# Refining a nanobody against a HicB-like antitoxin

The target is a HicB-like antitoxin domain-containing protein from Secundilactobacillus. All structures and outcomes here are computed, and none has been checked by experiment.

Target: MAQRLVYPAIFDPTVMINRVQITVPDVPGVKVMGTTNEQAAQKAAEAVGKELVKSNDELPVPSTPGELKTKPGQTVSFIVLDLDEYRK

Starting nanobody: QVQLVESGGGLVQAGGSLRLSCTASGRTSSIDDMAWFRQAPGKEREFLATVDFDLDSTYYMDSVKGRFTISRDKGKNTVYLQMDSLKPEDTAVYYCTAFQDEPDPIEYWGQGTQVTVSS

Predicted complex (target, then binder):
Amino acid sequence: MAQRLVYPAIFDPTVMINRVQITVPDVPGVKVMGTTNEQAAQKAAEAVGKELVKSNDELPVPSTPGELKTKPGQTVSFIVLDLDEYRK
Amino acid sequence: QVQLVESGGGLVQAGGSLRLSCTASGRTSSIDDMAWFRQAPGKEREFLATVDFDLDSTYYMDSVKGRFTISRDKGKNTVYLQMDSLKPEDTAVYYCTAFQDEPDPIEYWGQGTQVTVSS
């Protein structure tokens, strides 16, 4: 059965022209840079999945979007992944 | 600190194929992804496809999905763009890029290679 996870993430288009940085505060160590919002979100999902399967610890509890602190120009959206895709 | 050399461009008939290559040299150990862009005369530069070196994953824009394939030679700092089912609308200068996030975000660009698709 698929293990669907949803984490809020900060999308930041202000770090570099023509790039979008995504950080996932509930999953420390995940920072990716992509060329479009969709491509960056795919990278973020992959990075989250690879990070979370490294240990047997309990999965981080997702924050609500309102708990995330953002700066001007940043937005919050969701990273959705199937954790079973990263397990072997 | 990184130099990119594209090759493989040329003239091809519609429906044909070309394979572009891009080799990175210099301080290449910090490269996080490589990508292909193109620019047709009078148009804005267009992102086409990318491969992430850490995640080993690829992404394609809808305009080329199913016709173009990005790949890399993991033993070399080389990426390829296999272009199939070429159309006259694919006529452009094709650019390779390499992106480094650390220590500072830098995007390197090649000089470009011309692809011309005749009808």
């Amino acid at each position: 059965m698929a293990q669907r996870l949803v984490y809020p993430a900060i999308f930041d288009p202000t770090v570099m022209i023509n790039r979008v940085q995504i950080t996932v505060p509930d999953v420390p160590g995940v920072k990716v840079m992509g060329t479009t919002n969709e491509q960056a979100a795919q990278k973020a999902a992959e990075a989250v999945g690879k990070e979370l399967v490294k240990s047997n610890d309990e999965l981080p509890v997702p924050s609500t979007p309102g708990e995330l602190k953002t700066k001007p120009g940043q937005t919050v959206s969701f990273i959705v992944l199937d954790l079973d895709e990263y397990r072997k | 600190q990184v130099q990119l050399v594209e090759s493989g461009g040329g003239l091809v008939q519609a429906g044909g194929s070309l394979r572009l290559s891009c080799t990175a040299s210099g301080r290449t150990s910090s490269i996080d992804d490589m990508a292909w862009f193109r620019q047709a005369p009078g148009k804005e530069r267009e992102f086409l496809a990318t491969v992430d070196f850490d995640l080993d994953s690829t992404y394609y824009m809808d305009s080329v999905k199913g016709r173009f394939t990005i790949s890399r030679d993991k033993g070399k700092n080389t990426v390829y763009l296999q272009m199939d089912s070429l159309k006259p609308e694919d006529t452009a200068v094709y650019y390779c890029t390499a992106f480094q996030d650390e220590p500072d975000p830098i995007e390197y660009w090649g000089q470009g290679t011309q692809v011309t698709v005749s009808s």

Numbering runs sequentially along each chain, without an antibody scheme. The nanobody's CDR2 loop lies along the target helix bearing Glu38, Gln39, Gln42, Lys43, Glu46 and Lys50. Its framework residue Phe47 rests on the target's Thr35 and Thr36, while CDR3 reaches Met16, Arg19, Lys31 and Met33. From CDR1, Asp33 pairs with positively charged target residues.

Each mutant is compared with the reference, the best design so far. Swapped residues always belong to the nanobody, and their contact partners to the target.

## Mutant 1

Problem: Asp52 in CDR2 forms a salt bridge with Lys43. What does glutamate in place of Asp52 do?

Solution: The swap is predicted to be harmless but no improvement, so the reference stays. Glu52 loses Lys43 and approaches the like-charged Glu46. A new bridge from the nanobody's Asp54 to Lys50 may compensate.

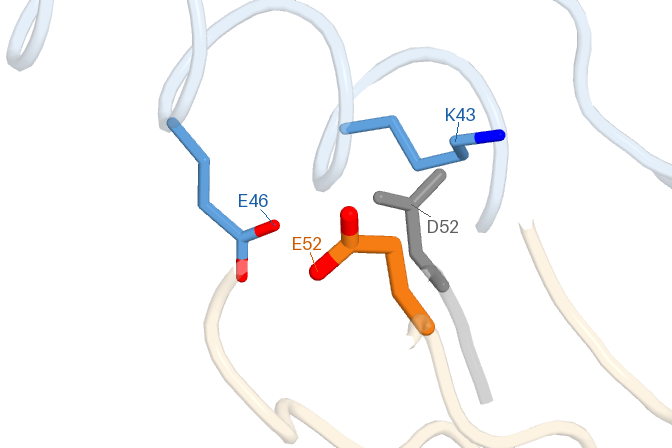
Glutamate in place of Asp52 near Lys43 and Glu46, with the old side chain gray, the new one orange and target residues blue. Dashes in these pictures mark polar contacts in a single prediction; the text counts only contacts that most of the models share.

## Mutant 2

Problem: Tyr59 in CDR2 lies against Glu38 and Gln39, hydrogen bonding to Glu38. How does arginine in place of Tyr59 fare?

Solution: This mutant is far less likely to bind, by the model, which cannot place it reliably. Arginine could in principle pair with Glu38, but the flat ring may matter more.

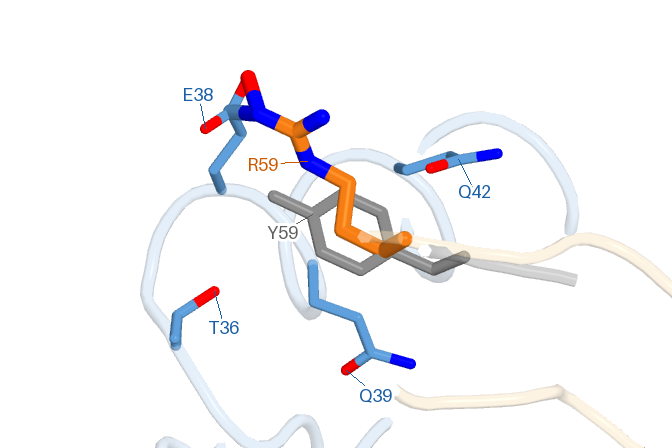
Arginine in place of Tyr59, with Thr36, Glu38, Gln39 and Gln42.

## Mutant 3

Problem: Asp33 in CDR1 makes salt bridges with Arg19 and Lys43. What follows from glutamate in place of Asp33?

Solution: The mutant is predicted to bind better and becomes the reference. Glu33 keeps those bridges and adds a hydrogen bond to Gln39, probably through its longer reach.

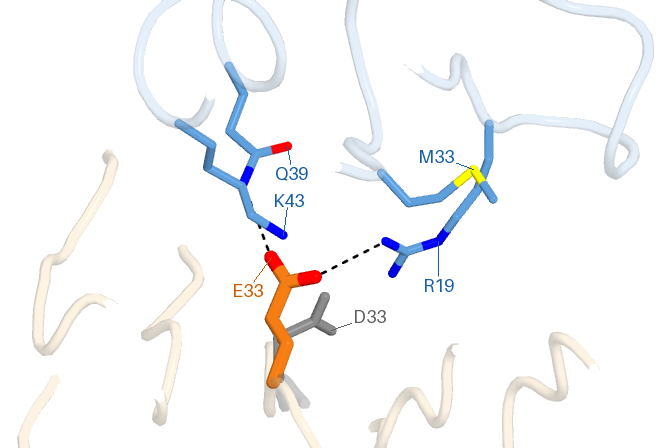
Glutamate in place of Asp33, with Arg19, Met33, Gln39 and Lys43.

## Mutant 4

Problem: Tyr59 covers Glu38 and Gln39, and Pro105 in CDR3 touches Met16. What about glutamine in place of Tyr59 with tyrosine in place of Pro105?

Solution: The pair is computed to be highly unfavorable, and no dependable binding arrangement emerges. Losing either the aromatic ring or proline's stiffness could be responsible.

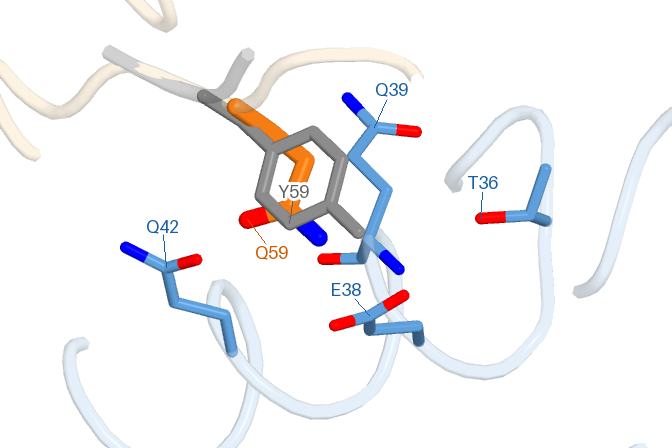
Glutamine in place of Tyr59, with Thr36, Glu38, Gln39 and Gln42.

## Mutant 5

Problem: Ser57 in CDR2 hydrogen bonds to Glu46. How does lysine in place of Ser57 compare?

Solution: It is expected to be a much weaker binder, and its position on the target is uncertain. Although its charge complements Glu46, lysine may be too long here.

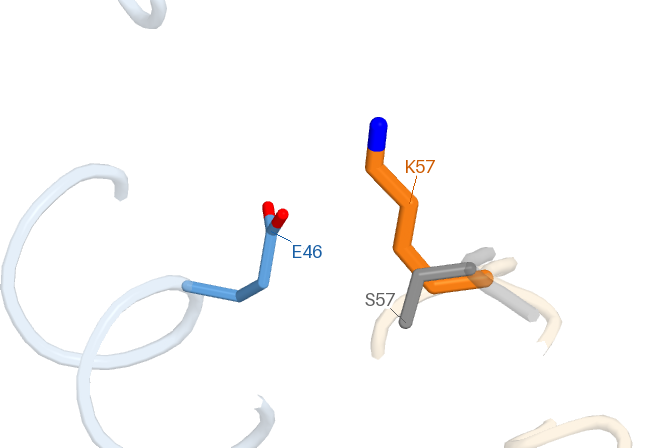
Lysine in place of Ser57, with Glu46.

## Mutant 6

Problem: Asp52 still lies against Lys43 and pairs with its charge. What is the effect of leucine in place of Asp52?

Solution: The swap is predicted to be helpful and joins Glu33 in the new reference. Leu52 stays against Lys43, which gains a salt bridge from the nanobody's Asp32. Framework residues Phe37 and Phe47 gain contacts with Thr35 and Gln39 respectively, though Glu33 loses its hydrogen bond. Leucine plausibly suits lysine's hydrocarbon stem while removing an acid near Glu46.

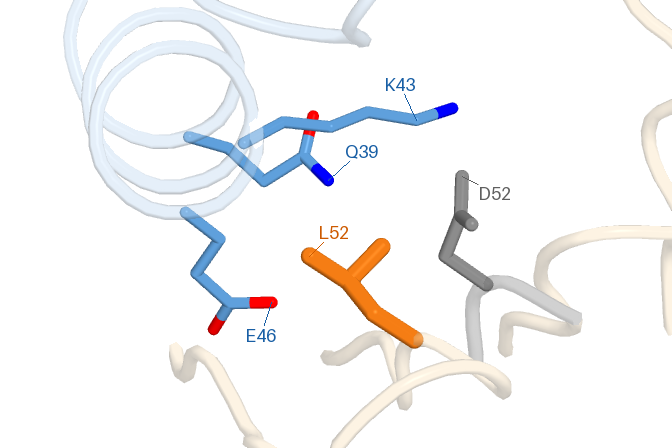
Leucine in place of Asp52, with Gln39, Lys43 and Glu46.

## Mutant 7

Problem: In CDR2, Thr50 touches Gln39, and Tyr59 touches Glu38 and Gln39. What happens with glutamine in place of Thr50 and asparagine in place of Tyr59?

Solution: Predicted binding is far worse, with no trustworthy placement. Both swaps alter the surface facing Gln39, so their effects cannot be separated.

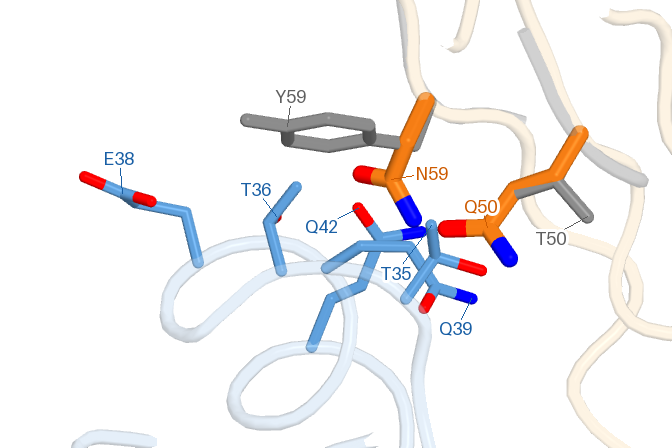
Glutamine in place of Thr50 and asparagine in place of Tyr59, overlaid on the earlier design's pose, with Thr35, Thr36, Glu38, Gln39 and Gln42.

## Mutant 8

Problem: Ser57 bonds to Glu46, while Ile106 in CDR3 only grazes Met16. What comes of threonine in place of Ser57 and tryptophan in place of Ile106?

Solution: Together they are predicted to be very harmful, leaving the binding geometry unresolved. Threonine retains a hydroxyl, but either its methyl group or the bulky tryptophan might cause crowding.

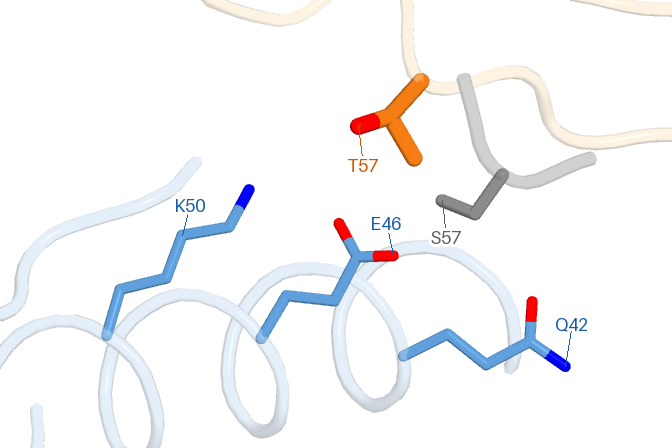
Threonine in place of Ser57, with Gln42, Glu46 and Lys50.

## Mutant 9

Problem: Tyr59 rests on Glu38 and Gln39, and Asp101 in CDR3 brushes Lys31, Val32 and Met33. What about isoleucine in place of Tyr59 with alanine in place of Asp101?

Solution: By the model, binding is far less likely, and no clear complex forms. Isoleucine may imitate a flat ring poorly, though the lost acid could also matter.

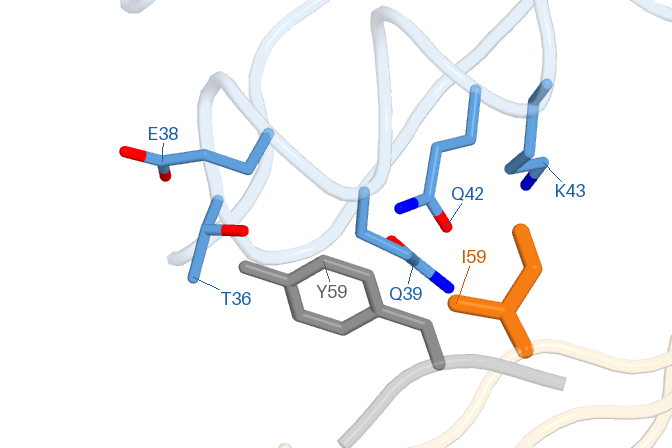
Isoleucine in place of Tyr59, with Thr36, Glu38, Gln39, Gln42 and Lys43.

## Mutant 10

Problem: Glu33 bridges to Arg19 and Lys43. With Leu52 present, what does aspartate in place of Glu33 do?

Solution: The reversal is computed to be strongly unfavorable, and the nanobody has no reliable placement. Reach may matter in this setting, but the contacts do not explain so large a drop.

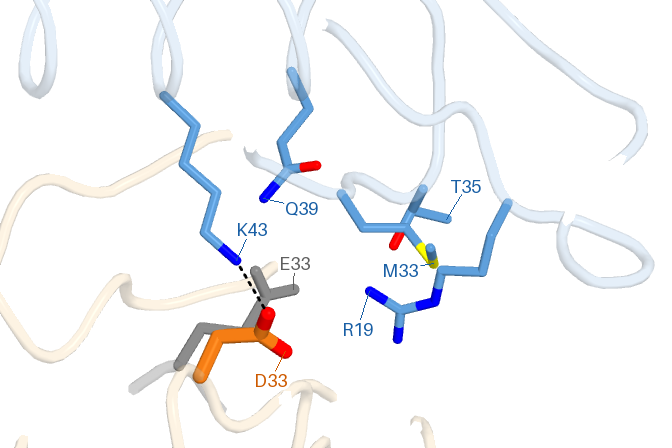
Aspartate in place of Glu33, with Arg19, Met33, Thr35, Gln39 and Lys43.

## Mutant 11

Problem: Ser57 retains its hydrogen bond to Glu46. How does lysine in place of Ser57 fare alongside Leu52?

Solution: Again the mutant is expected to be a far weaker binder, with no settled orientation. The neighboring leucine apparently does not help accommodate lysine.

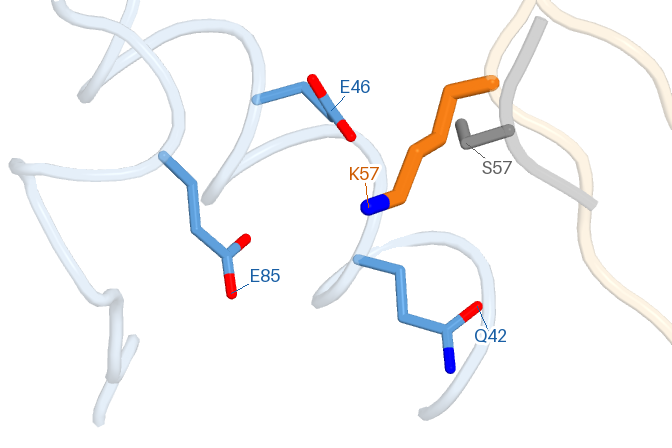
Lysine in place of Ser57, with Gln42, Glu46 and Glu85.

## Mutant 12

Problem: Tyr59 contacts Glu38 and Gln39, and Phe99 in CDR3 nestles against Met16, Arg19 and Met33. What results from valine in place of Tyr59 and alanine in place of Phe99?

Solution: The mutant is predicted to bind far worse and cannot be positioned with confidence. Removing both rings probably sacrifices considerable contact surface, though each one's share is unknown.

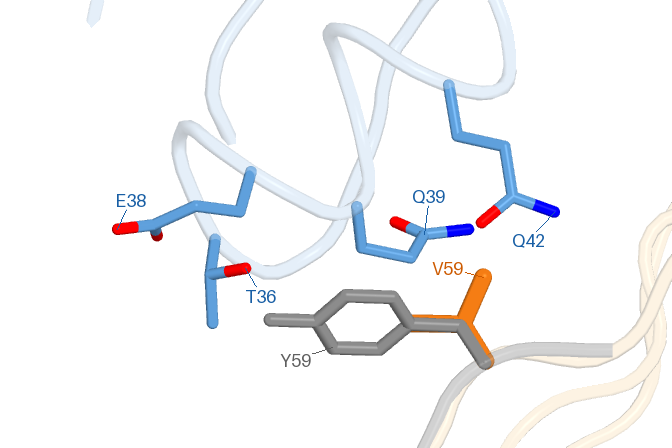
Valine in place of Tyr59, overlaid on the earlier design's pose, with Thr36, Glu38, Gln39 and Gln42.

## Mutant 13

Problem: Glu33 pairs with Arg19 and Lys43, and Asp54 in CDR2 pairs with Lys50. What happens with aspartate in place of Glu33 and valine in place of Asp54?

Solution: This is expected to be a stronger binder, and both swaps enter the reference. Asp33 bridges only to Lys43, while Val54 fits against Glu46, Lys50 and Tyr86. The nanobody's Leu52 gains contact with Gln42 and Glu46, and its Asp101 with Val32, though Asp32 loses its bridge.

Since the return to Asp33 alone was predicted to be very harmful, valine likely drives the gain, perhaps by covering Tyr86's ring and nearby side-chain stems. Valine was never tried with Glu33.

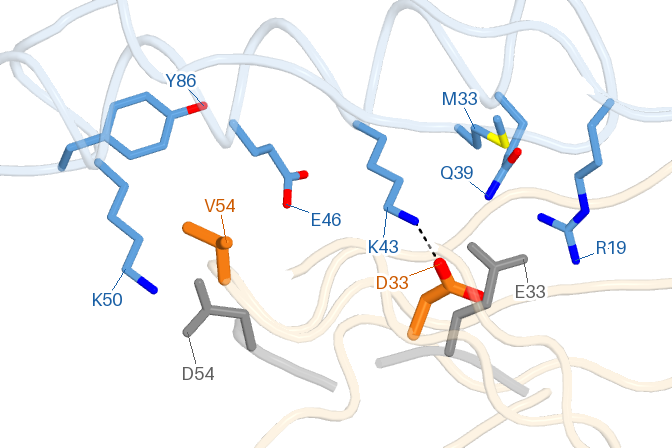
Aspartate in place of Glu33 and valine in place of Asp54, with Arg19, Met33, Gln39, Lys43, Glu46, Lys50 and Tyr86.

## Mutant 14

Problem: Asp101 now touches Val32, hydrogen bonds to the Met33 backbone and bridges to Lys43. How does leucine in place of Asp101 compare?

Solution: The swap is computed to be unfavorable. Leu101 leans on Lys31 and Met33 but can make neither polar bond. New bridges from the nanobody's Asp32 to Lys43 and Asp33 to Arg19 apparently do not make up the loss.

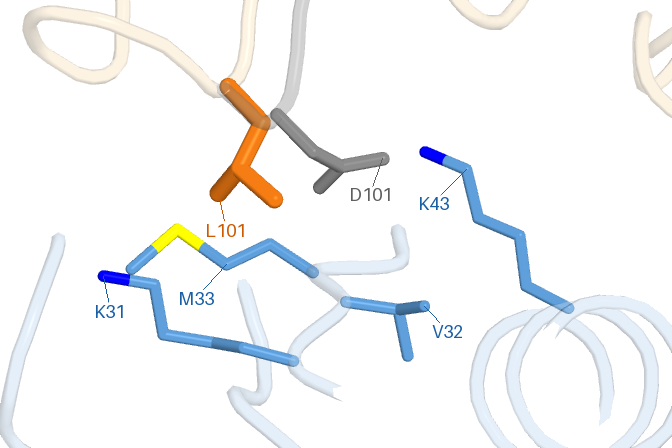
Leucine in place of Asp101, with Lys31, Val32, Met33 and Lys43.

## Mutant 15

Problem: Tyr59 lies over Glu38 and Gln39, and Asp101 engages Val32, Met33 and Lys43. What about asparagine in place of Tyr59 with tryptophan in place of Asp101?

Solution: The combination is predicted to be severely harmful, and no convincing complex appears. Losing the tyrosine ring, the acid or both could explain it.

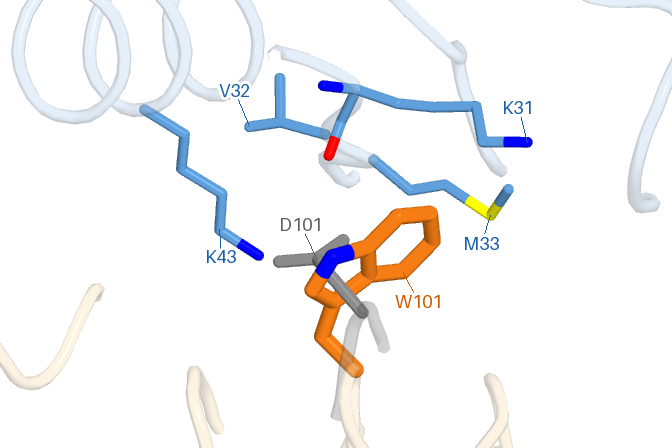
Tryptophan in place of Asp101, with Lys31, Val32, Met33 and Lys43.

## Mutant 16

Problem: Ser57 now hydrogen bonds to both Gln42 and Glu46. What does lysine in place of Ser57 do with Val54 present?

Solution: It is predicted to bind far worse. Lys57 touches Gln42 and reaches Glu85 for a salt bridge, but serine's hydrogen bonds vanish. The nanobody's Thr58 also loses its backbone bond to Gln42, and Tyr59 leaves Gln39. Despite some new contacts, the long side chain seems to dislodge CDR2 from its fit along the helix.

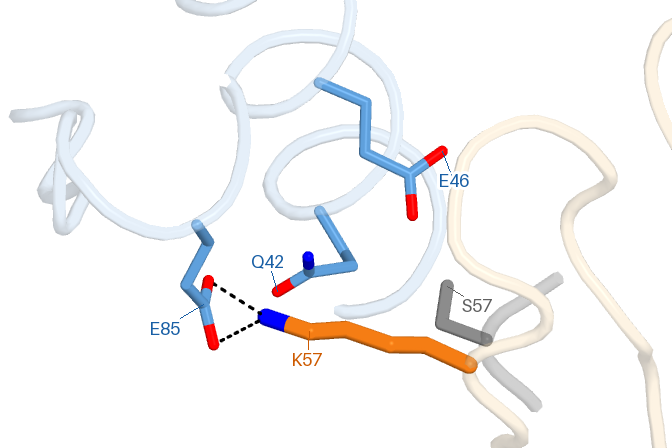
Lysine in place of Ser57, with Gln42, Glu46 and Glu85.

## What the target wants

The best design is mutant 13, which is predicted to bind far better than the start and has a confidently modelled interface. Its only net swaps are leucine in place of Asp52 and valine in place of Asp54.

Final nanobody: QVQLVESGGGLVQAGGSLRLSCTASGRTSSIDDMAWFRQAPGKEREFLATVLFVLDSTYYMDSVKGRFTISRDKGKNTVYLQMDSLKPEDTAVYYCTAFQDEPDPIEYWGQGTQVTVSS

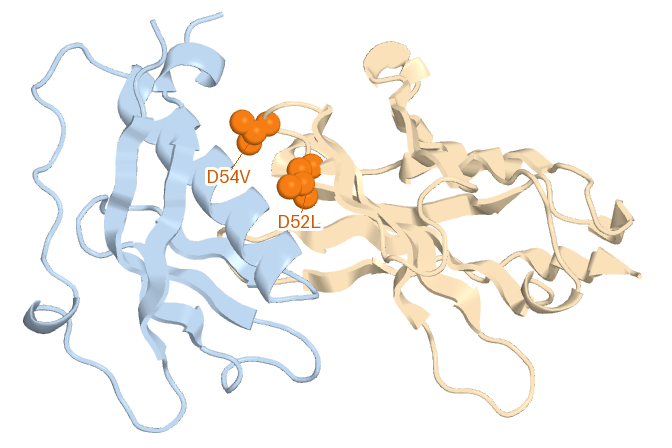
The final complex, with the target pale blue, the nanobody pale orange and side chains that differ from the start as orange spheres.

The predictions favor nonpolar side chains at nanobody positions 52 and 54, covering the target's helix from Gln42 to Lys50 and its Tyr86. A charged target surface can still offer hydrocarbon stems to lean on. They also favor small, polar Ser57 beside Gln42 and Glu46, and aromatic Tyr59 over Glu38 and Gln39. Every mutant lacking that tyrosine fared far worse in the model, though only arginine was tried alone.

Acids at nanobody positions 33 and 101 suit Lys43, with the preferred length at 33 depending on the other swaps. The nanobody's Phe99 and Pro105 cover the target's methionines, Phe37 and Phe47 meet its threonines, and Glu107 pairs with Arg19, although none was varied alone.

The predictions argue against lysine at 57, leucine at 101 and removing the ring at 59, even when the replacement seems to offer a new contact.